The starting design is an 88-residue helical minibinder that lays its second and third helices across the strands and loops of its target, a DUF3168 domain-containing protein from Eggerthella lenta.

Target sequence: MIADEIMRASGIEHCYGGWYPKKAPAKPYAVVLDEATSRGADLKNLIEDHSVTVEVYTSKSQDPAVESVARALDAAGVPNDRSEPVWIESEKTYMTAFYYSLSVKKGI

Starting design: SRLERYQKKAERLFKRYQRKIDEAAEGVSDEELIELVRSEFERQFNRLAEIIEHGVDGGKLSDEFLERKLRRFVKVAKRLVKALKRAQ

Co-folded model of the target and the binder:
């Protein structure tokens, strides 16, 4: 999946489903939510629309890990938006969110 | 305010699914499962609440992002209710 390829290229430890791990990995790490919807007639020409958010958790507000994700998105040619860092008190961490969308044809 | 609107949305969802969890737990004898479900539900809500509290101010997080997090919280809550119902 393209979202997985981007995260692998970033080198950042990550998990999927948009849920927060009970035992968080060492920072930096990311939580990925990939919401897919399908369109097309008769399933043979199905197109999947993916709306993806990536939450990058870091020790510092200006952490190189955020730029690693940004570079992976740029290398993949994926237009995206990036939030300001958000402090999460319960985890003593910054979170930076990325937002992007993709459309993918099934079977090619 | 925008912050208050999202906090109220999250609180309404929390109360709704807390009731559903409590109702589903009434038929469950596995007390460890009930505690795991309640603990996970609360953990997921607390993270959502902090993201809203710290991320809405100053326009840091988009409405689209926040709506997706609310929908994800509902999906997690539904899964937890289902786990309890299967254990009845």
């Amino acid at each position: 999946m393209i979202a997985d390829e981007i995260m692998r290229a970033s080198g950042i430890e990550h998990c999927y489903g948009g849920w927060y791990p009970k035992k968080a990995p060492a920072k930096p790490y990311a939580v990925v939510l990939d919401e897919a919807t399908s369109r097309g007639a008769d399933l043979k020409n199905l197109i999947e629309d993916h709306s993806v958010t990536v939450e990058v958790y870091t020790s510092k507000s200006q952490d190189p890990a955020v730029e690693s994700v940004a570079r992976a998105l740029d290398a993949a040619g994926v237009p995206n938006d990036r939030s300001e860092p958000v402090w999460i008190e319960s985890e003593k961490t910054y979170m930076t969110a990325f937002y992007y969308s993709l459309s993918v044809k099934k079977g090619i | 305010s925008r912050l208050e609107r999202y906090q109220k949305k999250a609180e309404r969802l929390f109360k709704r699914y807390q009731r559903k969890i409590d109702e589903a737990a009434e038929g469950v004898s596995d007390e460890e499962l009930i505690e795991l479900v309640r603990s996970e539900f609360e953990r997921q809500f607390n993270r959502l609440a902090e993201i809203i509290e710290h991320g809405v101010d100053g326009g840091k997080l988009s409405d689209e992002f926040l709506e997706r997090k609310l929908r994800r919280f509902v999906k997690v809550a539904k899964r937890l209710v289902k786990a309890l119902k299967r254990a009845q």

From helix 2, Arg47 forms a salt bridge with target Glu91, Glu50 hydrogen-bonds to the target loop at Glu89 and Ser90, and Ile51 rests on target Ile88 and Met95. From helix 3, Phe65 lies across the strands, Lys69 pairs with target Glu55, and Arg68 and Arg71 pair with target Glu35. All structures and binding effects here are computed, not measured. Each mutant is made from and compared with the best design so far, called the parent.

Q: What happens with glutamate in place of Leu36, aspartate in place of Glu50 and valine in place of Arg72?

A: The mutant ranks far higher and becomes the parent. The shorter Asp50 keeps the hydrogen bonds to the target's Glu89 and Ser90 backbone and Ser90 side chain. Val72 meets target Leu33 and Thr53, where arginine met Gly18 and Leu33, and position 36 still only grazes target Lys22. The binder shifts, bringing Glu40 onto target Trp19 and giving Arg47 a hydrogen bond to target Tyr29. No single change can be credited.

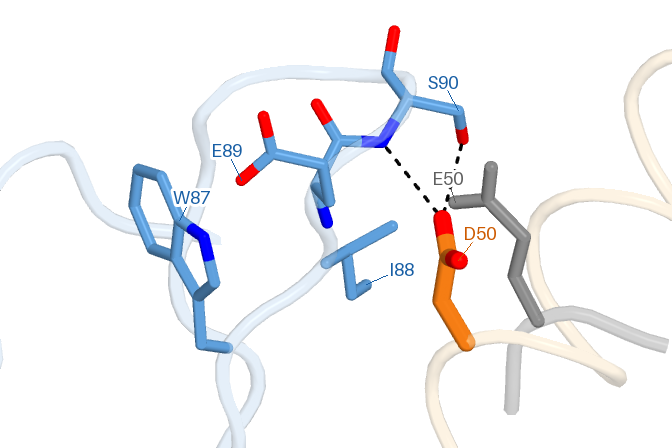
Aspartate in place of Glu50, with the old side chain gray, the new one orange and target Trp87 to Ser90 blue. These views use one predicted model apiece and draw its polar contacts as dashes; only those that persist from model to model count as bonds in the text.

Q: How does glycine fare in place of Glu40?

A: It is inferior by the score. Glu40 leans on target Trp19, whereas glycine makes no lasting contact. Losing that packing probably matters, and glycine's flexibility may also loosen helix 2.

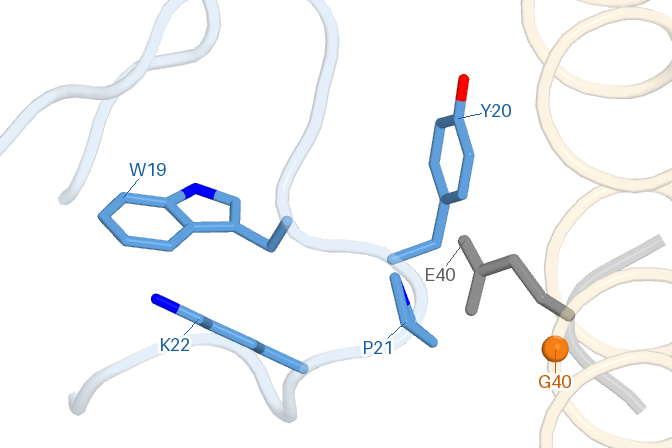
Glycine in place of Glu40, near target Trp19 to Lys22.

Q: What about glutamine in place of Phe65, alanine in place of Arg68 and asparagine in place of Val72?

A: Together they are predicted to diminish binding greatly. The parent's Phe65 covers target Asp81, Arg82, Ser83, Ala97 and Tyr99, which glutamine hardly reaches. Ala68 still meets target Tyr99, while Asn72 keeps target Leu33 but loses Thr53. Poorer packing along helix 3 is the likely cost.

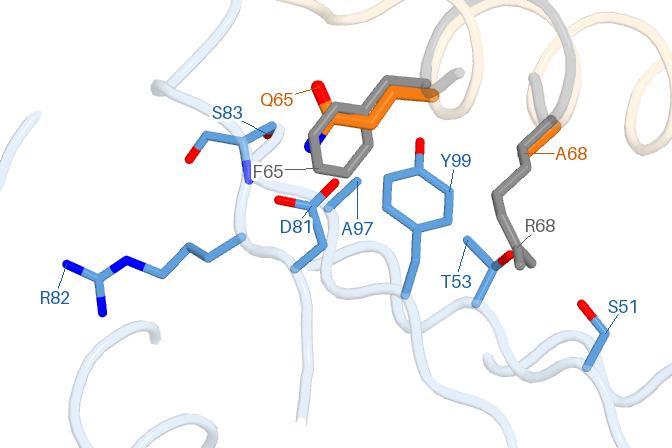
Glutamine in place of Phe65 and alanine in place of Arg68, near target Asp81 to Ser83 and Tyr99.

Q: What does leucine do in place of Ile51?

A: It ranks lower. Isoleucine fits against target Val86, Ile88 and Met95, but leucine keeps only Ile88, and the binder shifts. The two side chains are equal in size, so this hydrophobic patch seems sensitive to where they branch.

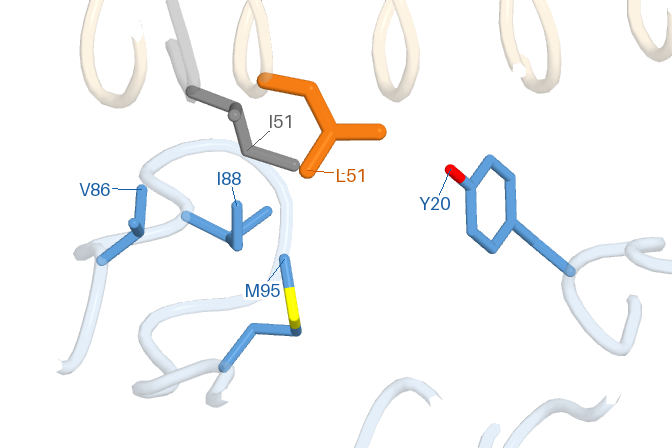
Leucine in place of Ile51, near target Val86, Ile88 and Met95.

Q: And phenylalanine in place of Asp50?

A: This is computed to be highly unfavorable, and the binder cannot be placed reliably. A phenyl ring cannot accept the hydrogen bonds that aspartate takes from the target's Glu89 and Ser90, which may explain the result.

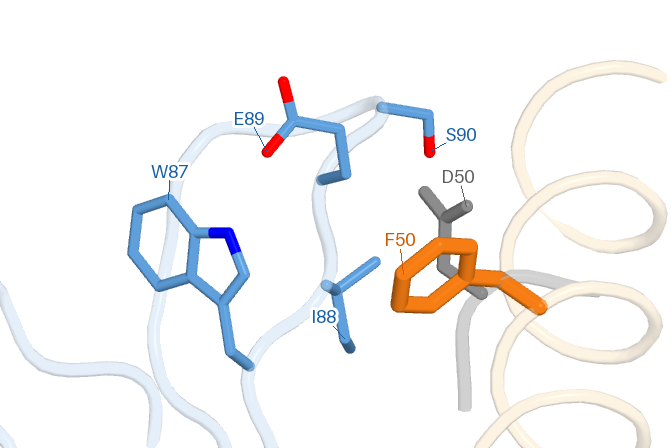
Phenylalanine in place of Asp50, beside target Trp87 to Ser90.

Q: What follows from leucine in place of Asp50?

A: The mutant ranks far lower, again without a dependable bound structure. Leucine is close to aspartate in shape but nonpolar, suggesting that the target loop needs a hydrogen-bonding partner.

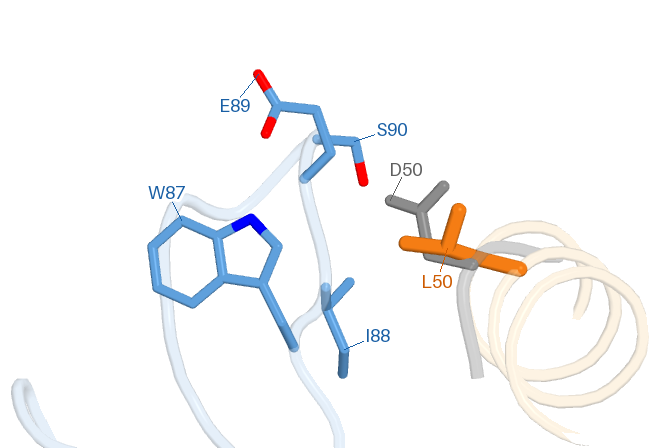
Leucine in place of Asp50, beside target Trp87 to Ser90.

Q: How about arginine in place of Asp50?

A: It is far inferior by the score, and its placement is uncertain too. Arginine is polar, but it is long, positive and a hydrogen-bond donor. The target's backbone NH groups presumably call for an acceptor.

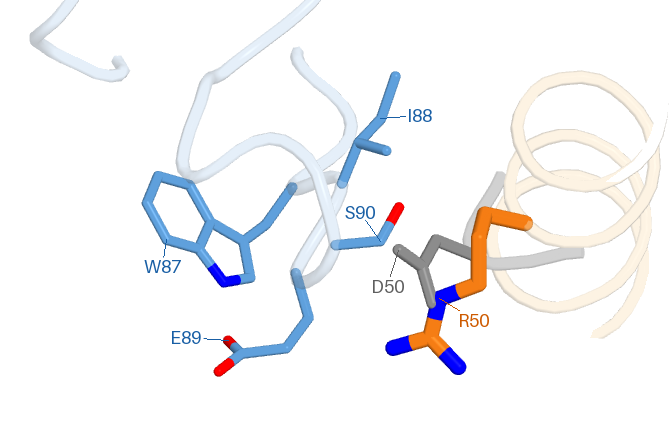
Arginine in place of Asp50, beside target Trp87 to Ser90.

Q: What is the effect of leucine in place of Phe65?

A: Predicted binding diminishes sharply. The aromatic ring spreads over target Asp81 to Ser83, Ala97 and Tyr99, while leucine only brushes Ser83, Ala97 and Tyr99. Hydrophobic character alone appears insufficient without the ring's reach and flat face.

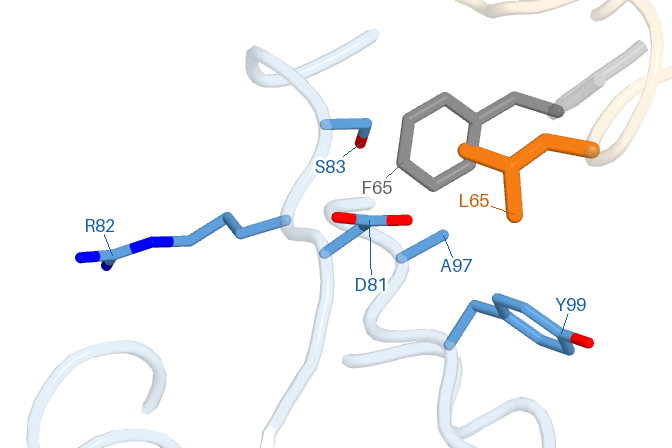
Leucine in place of Phe65, near target Asp81 to Ser83, Ala97 and Tyr99.

Q: What comes of phenylalanine in place of Leu61, tyrosine in place of Arg68 and alanine in place of Leu80?

A: The combination ranks far lower. In the parent, these residues touch target Val86, Tyr99 and Trp19, respectively. The new rings might fit poorly and alanine might fall short of the tryptophan, but with no trustworthy model of the complex, the cause stays open.

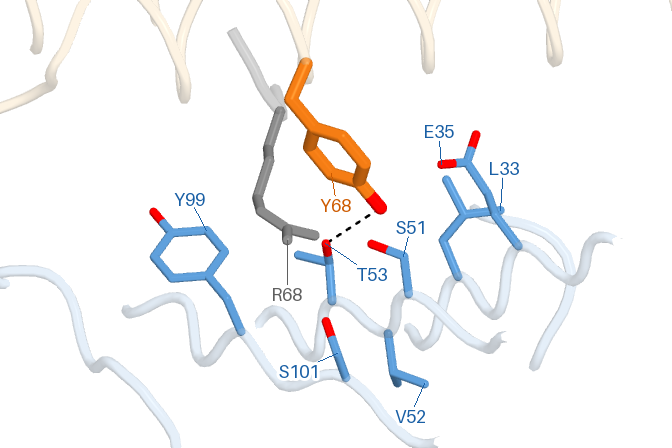
Tyrosine in place of Arg68, near target Glu35, Ser51, Thr53 and Tyr99.

Q: What happens with asparagine in place of Asp50, arginine in place of Lys69 and phenylalanine in place of Leu80?

A: The mutant is about level by the score, and the parent stays. Asn50 keeps a hydrogen bond to the backbone of target Glu89 but loses those to Ser90. Arg69 preserves the salt bridge with target Glu55, and Phe80 the packing against target Trp19. Each keeps some of the old chemistry, though gains and losses could be cancelling.

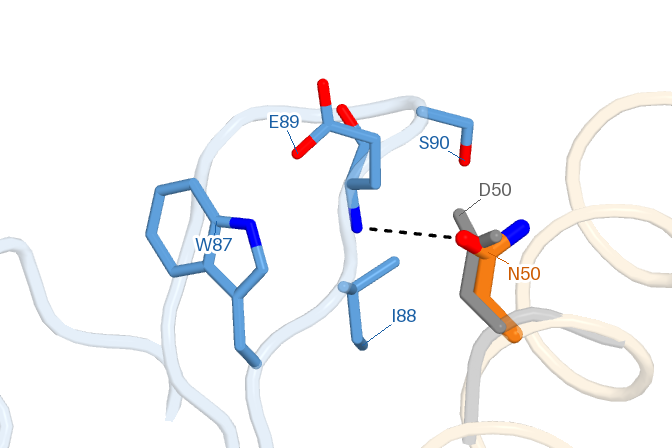
Asparagine in place of Asp50, beside target Trp87 to Ser90.

Q: How does methionine fare in place of Leu80?

A: It is predicted to boost binding, and this mutant becomes the parent. Both side chains reach from helix 3 to target Trp19, while binder Arg79 loses a hydrogen bond to the backbone of target Gly17. The contacts do not explain the gain, although flexible methionine may settle better against the indole ring.

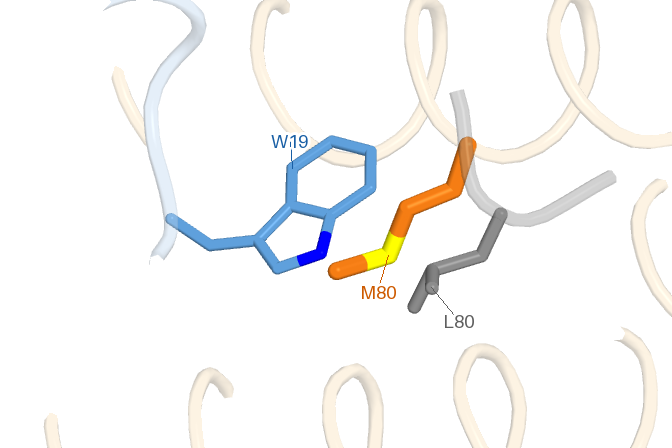
Methionine in place of Leu80, beside target Trp19.

Q: What does lysine do in place of Gln44?

A: It is computed to be strongly unfavorable. Gln44, on helix 2, skims target Gly18 and Trp19, and lysine skims Tyr20 instead. The binder shifts, taking Glu40 off target Trp19 and Ile51 off target Val86. The harm may come from that rearrangement, despite new contacts on helix 3.

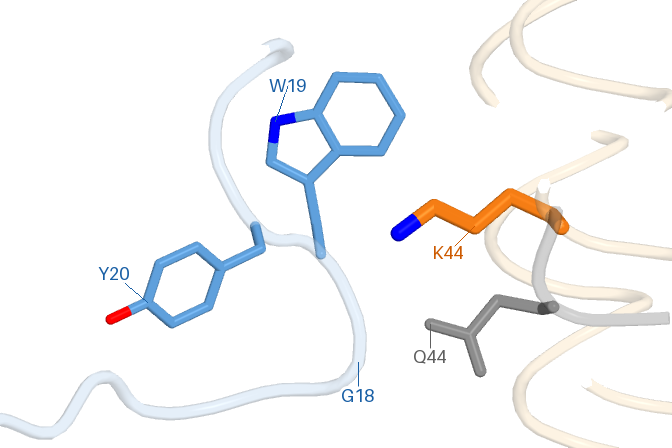
Lysine in place of Gln44, near target Gly18, Trp19 and Tyr20.

Q: What about arginine in place of both Glu40 and Met80, with asparagine in place of Asp50?

A: This mutant is far inferior by the score and has no reliable placement. Asn50 appeared earlier in a mutant that held level, so suspicion falls on the arginines, which replace two partners of target Trp19 with positive charges. Neither is tested alone.

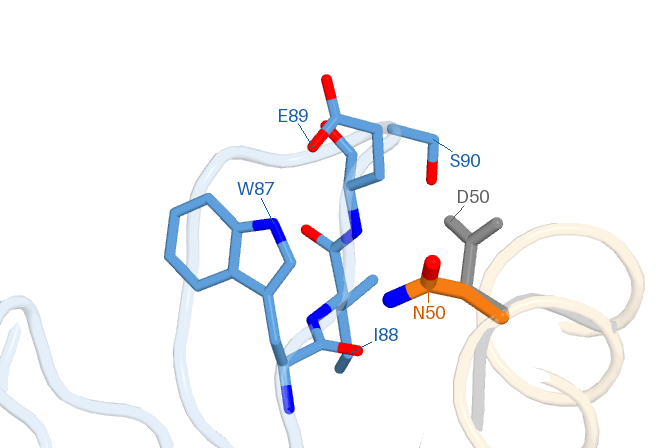
Asparagine in place of Asp50 beside target Trp87 to Ser90, with the mutant laid onto the parent's pose.

Q: And alanine in place of Glu26?

A: It ranks lower. Neither residue at this helix 1 position makes a lasting contact with the target, and binder Arg79 even regains its hydrogen bond to target Gly17. The interface offers no explanation for the drop.

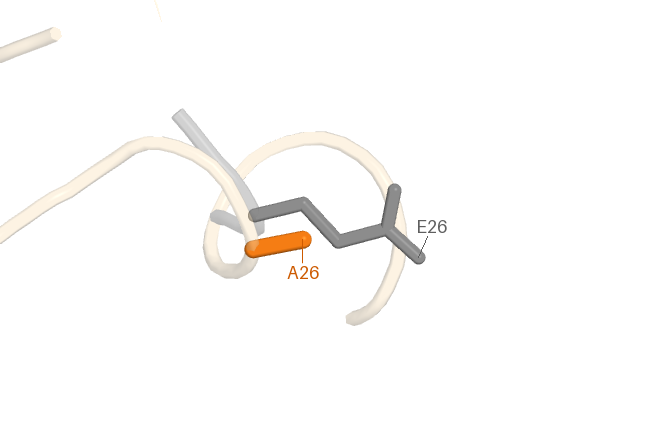
Alanine in place of Glu26, with no target residue close enough to draw.

Q: What follows from methionine in place of Gln44, proline in place of Asp50 and leucine in place of Ile51?

A: The set is predicted to diminish binding greatly. Met44 gains packing against target Trp19, but Pro50 loses the hydrogen bonds to target Glu89 and Ser90, and Leu51 retains only target Met95. Proline may also distort helix 2, and Leu51 has already ranked lower by itself.

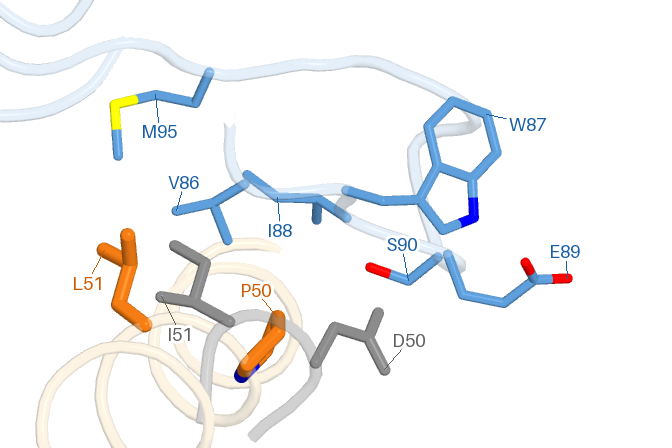
Proline in place of Asp50 and leucine in place of Ile51, near target Val86 to Ser90 and Met95.

Q: What is the effect of asparagine in place of Arg71?

A: The mutant is superior by the score and becomes the parent. Arg71 lost its salt bridge with target Glu35 in the first mutant, and neither it nor asparagine now holds a steady contact. The contacts leave the gain unexplained, though removing a charge from the strongly positive helix 3 might help.

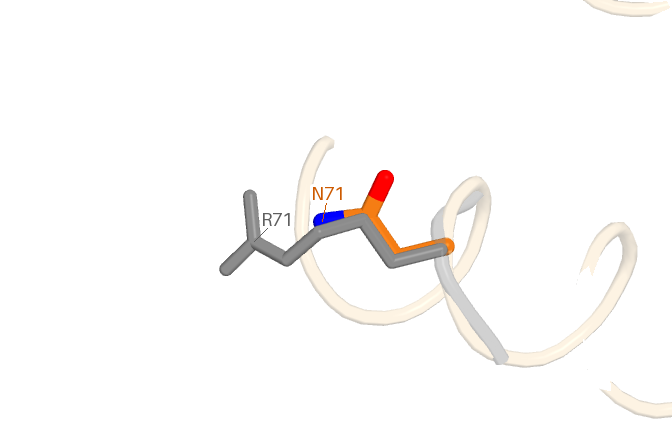
Asparagine in place of Arg71, with no target residue close enough to draw.

Q: What comes of glutamine in place of both Phe65 and Lys69, with asparagine in place of Arg79?

A: They are computed to be highly unfavorable together. The new amides at 65, 69 and 79 hydrogen-bond to target Asp81, Tyr99 and the Gly17 backbone, respectively. Gone are much of the ring's packing and the salt bridges from Lys69 to target Glu55 and from Arg79 to target Glu35. Neutral hydrogen bonds seem a poor exchange on this acidic surface.

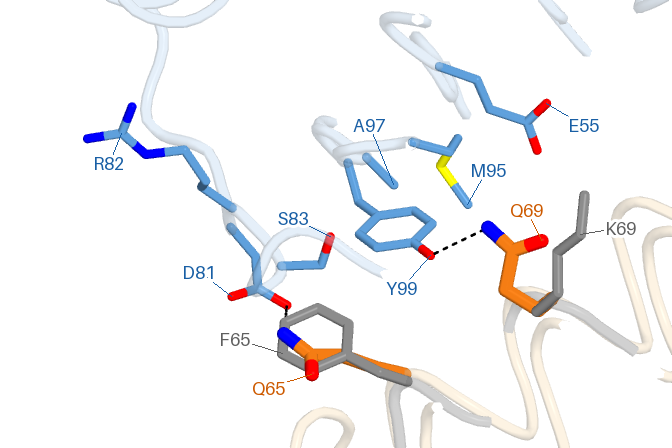
Glutamine in place of Phe65 and Lys69, near target Glu55, Asp81, Ser83 and Tyr99.

Q: How does glutamine fare in place of Phe65 alone?

A: It ranks lower. Glutamine hydrogen-bonds to target Asp81 and touches Ser83, but gives up the ring's packing against Asp81, Arg82 and Tyr99. The drop is smaller than in the preceding mutant, suggesting that the changes at binder positions 69 and 79, one or both, add a cost.

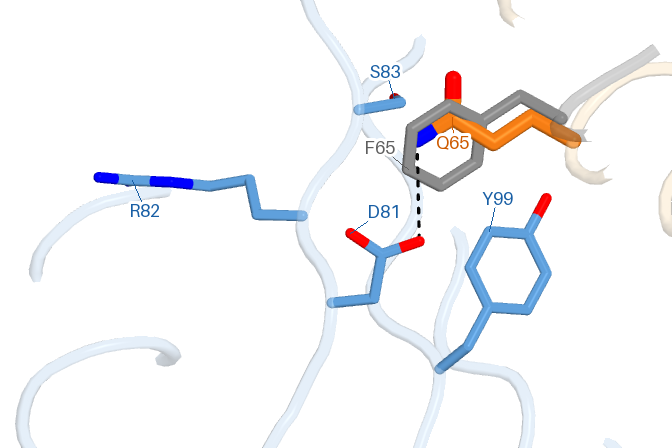
Glutamine in place of Phe65, near target Asp81 to Ser83 and Tyr99.

The best design overall carries glutamate in place of Leu36, aspartate in place of Glu50, asparagine in place of Arg71, valine in place of Arg72 and methionine in place of Leu80. It ranks far higher than the start.

Final design: SRLERYQKKAERLFKRYQRKIDEAAEGVSDEELIEEVRSEFERQFNRLADIIEHGVDGGKLSDEFLERKLNVFVKVAKRMVKALKRAQ

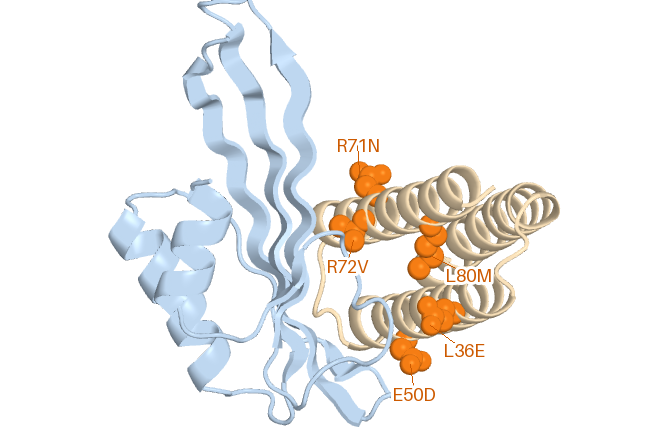
The final complex, with the target pale blue, the binder pale orange and the side chains that differ from the start as orange spheres.

On helix 2, the predictions favor a short hydrogen-bond acceptor, such as Asp50, facing the target's Glu89 and Ser90, and the branched shape of Ile51 against target Val86, Ile88 and Met95. Arg47, never varied, supplies a salt bridge to target Glu91 and hydrogen bonds to Tyr29 and Tyr57.

On helix 3, they favor the aromatic Phe65 over target Asp81 to Ser83 and Tyr99, and Met80 against target Trp19, which binder Glu40 also touches. A compact Val72 by target Thr53, and positive side chains at 69 and 79 facing target Glu55 and Glu35, have support only from combined changes.

The predictions argue against nonpolar or positive residues at binder position 50, leucine at 51, leucine or glutamine at 65, glycine at 40, lysine at 44 and, away from the interface, alanine at 26.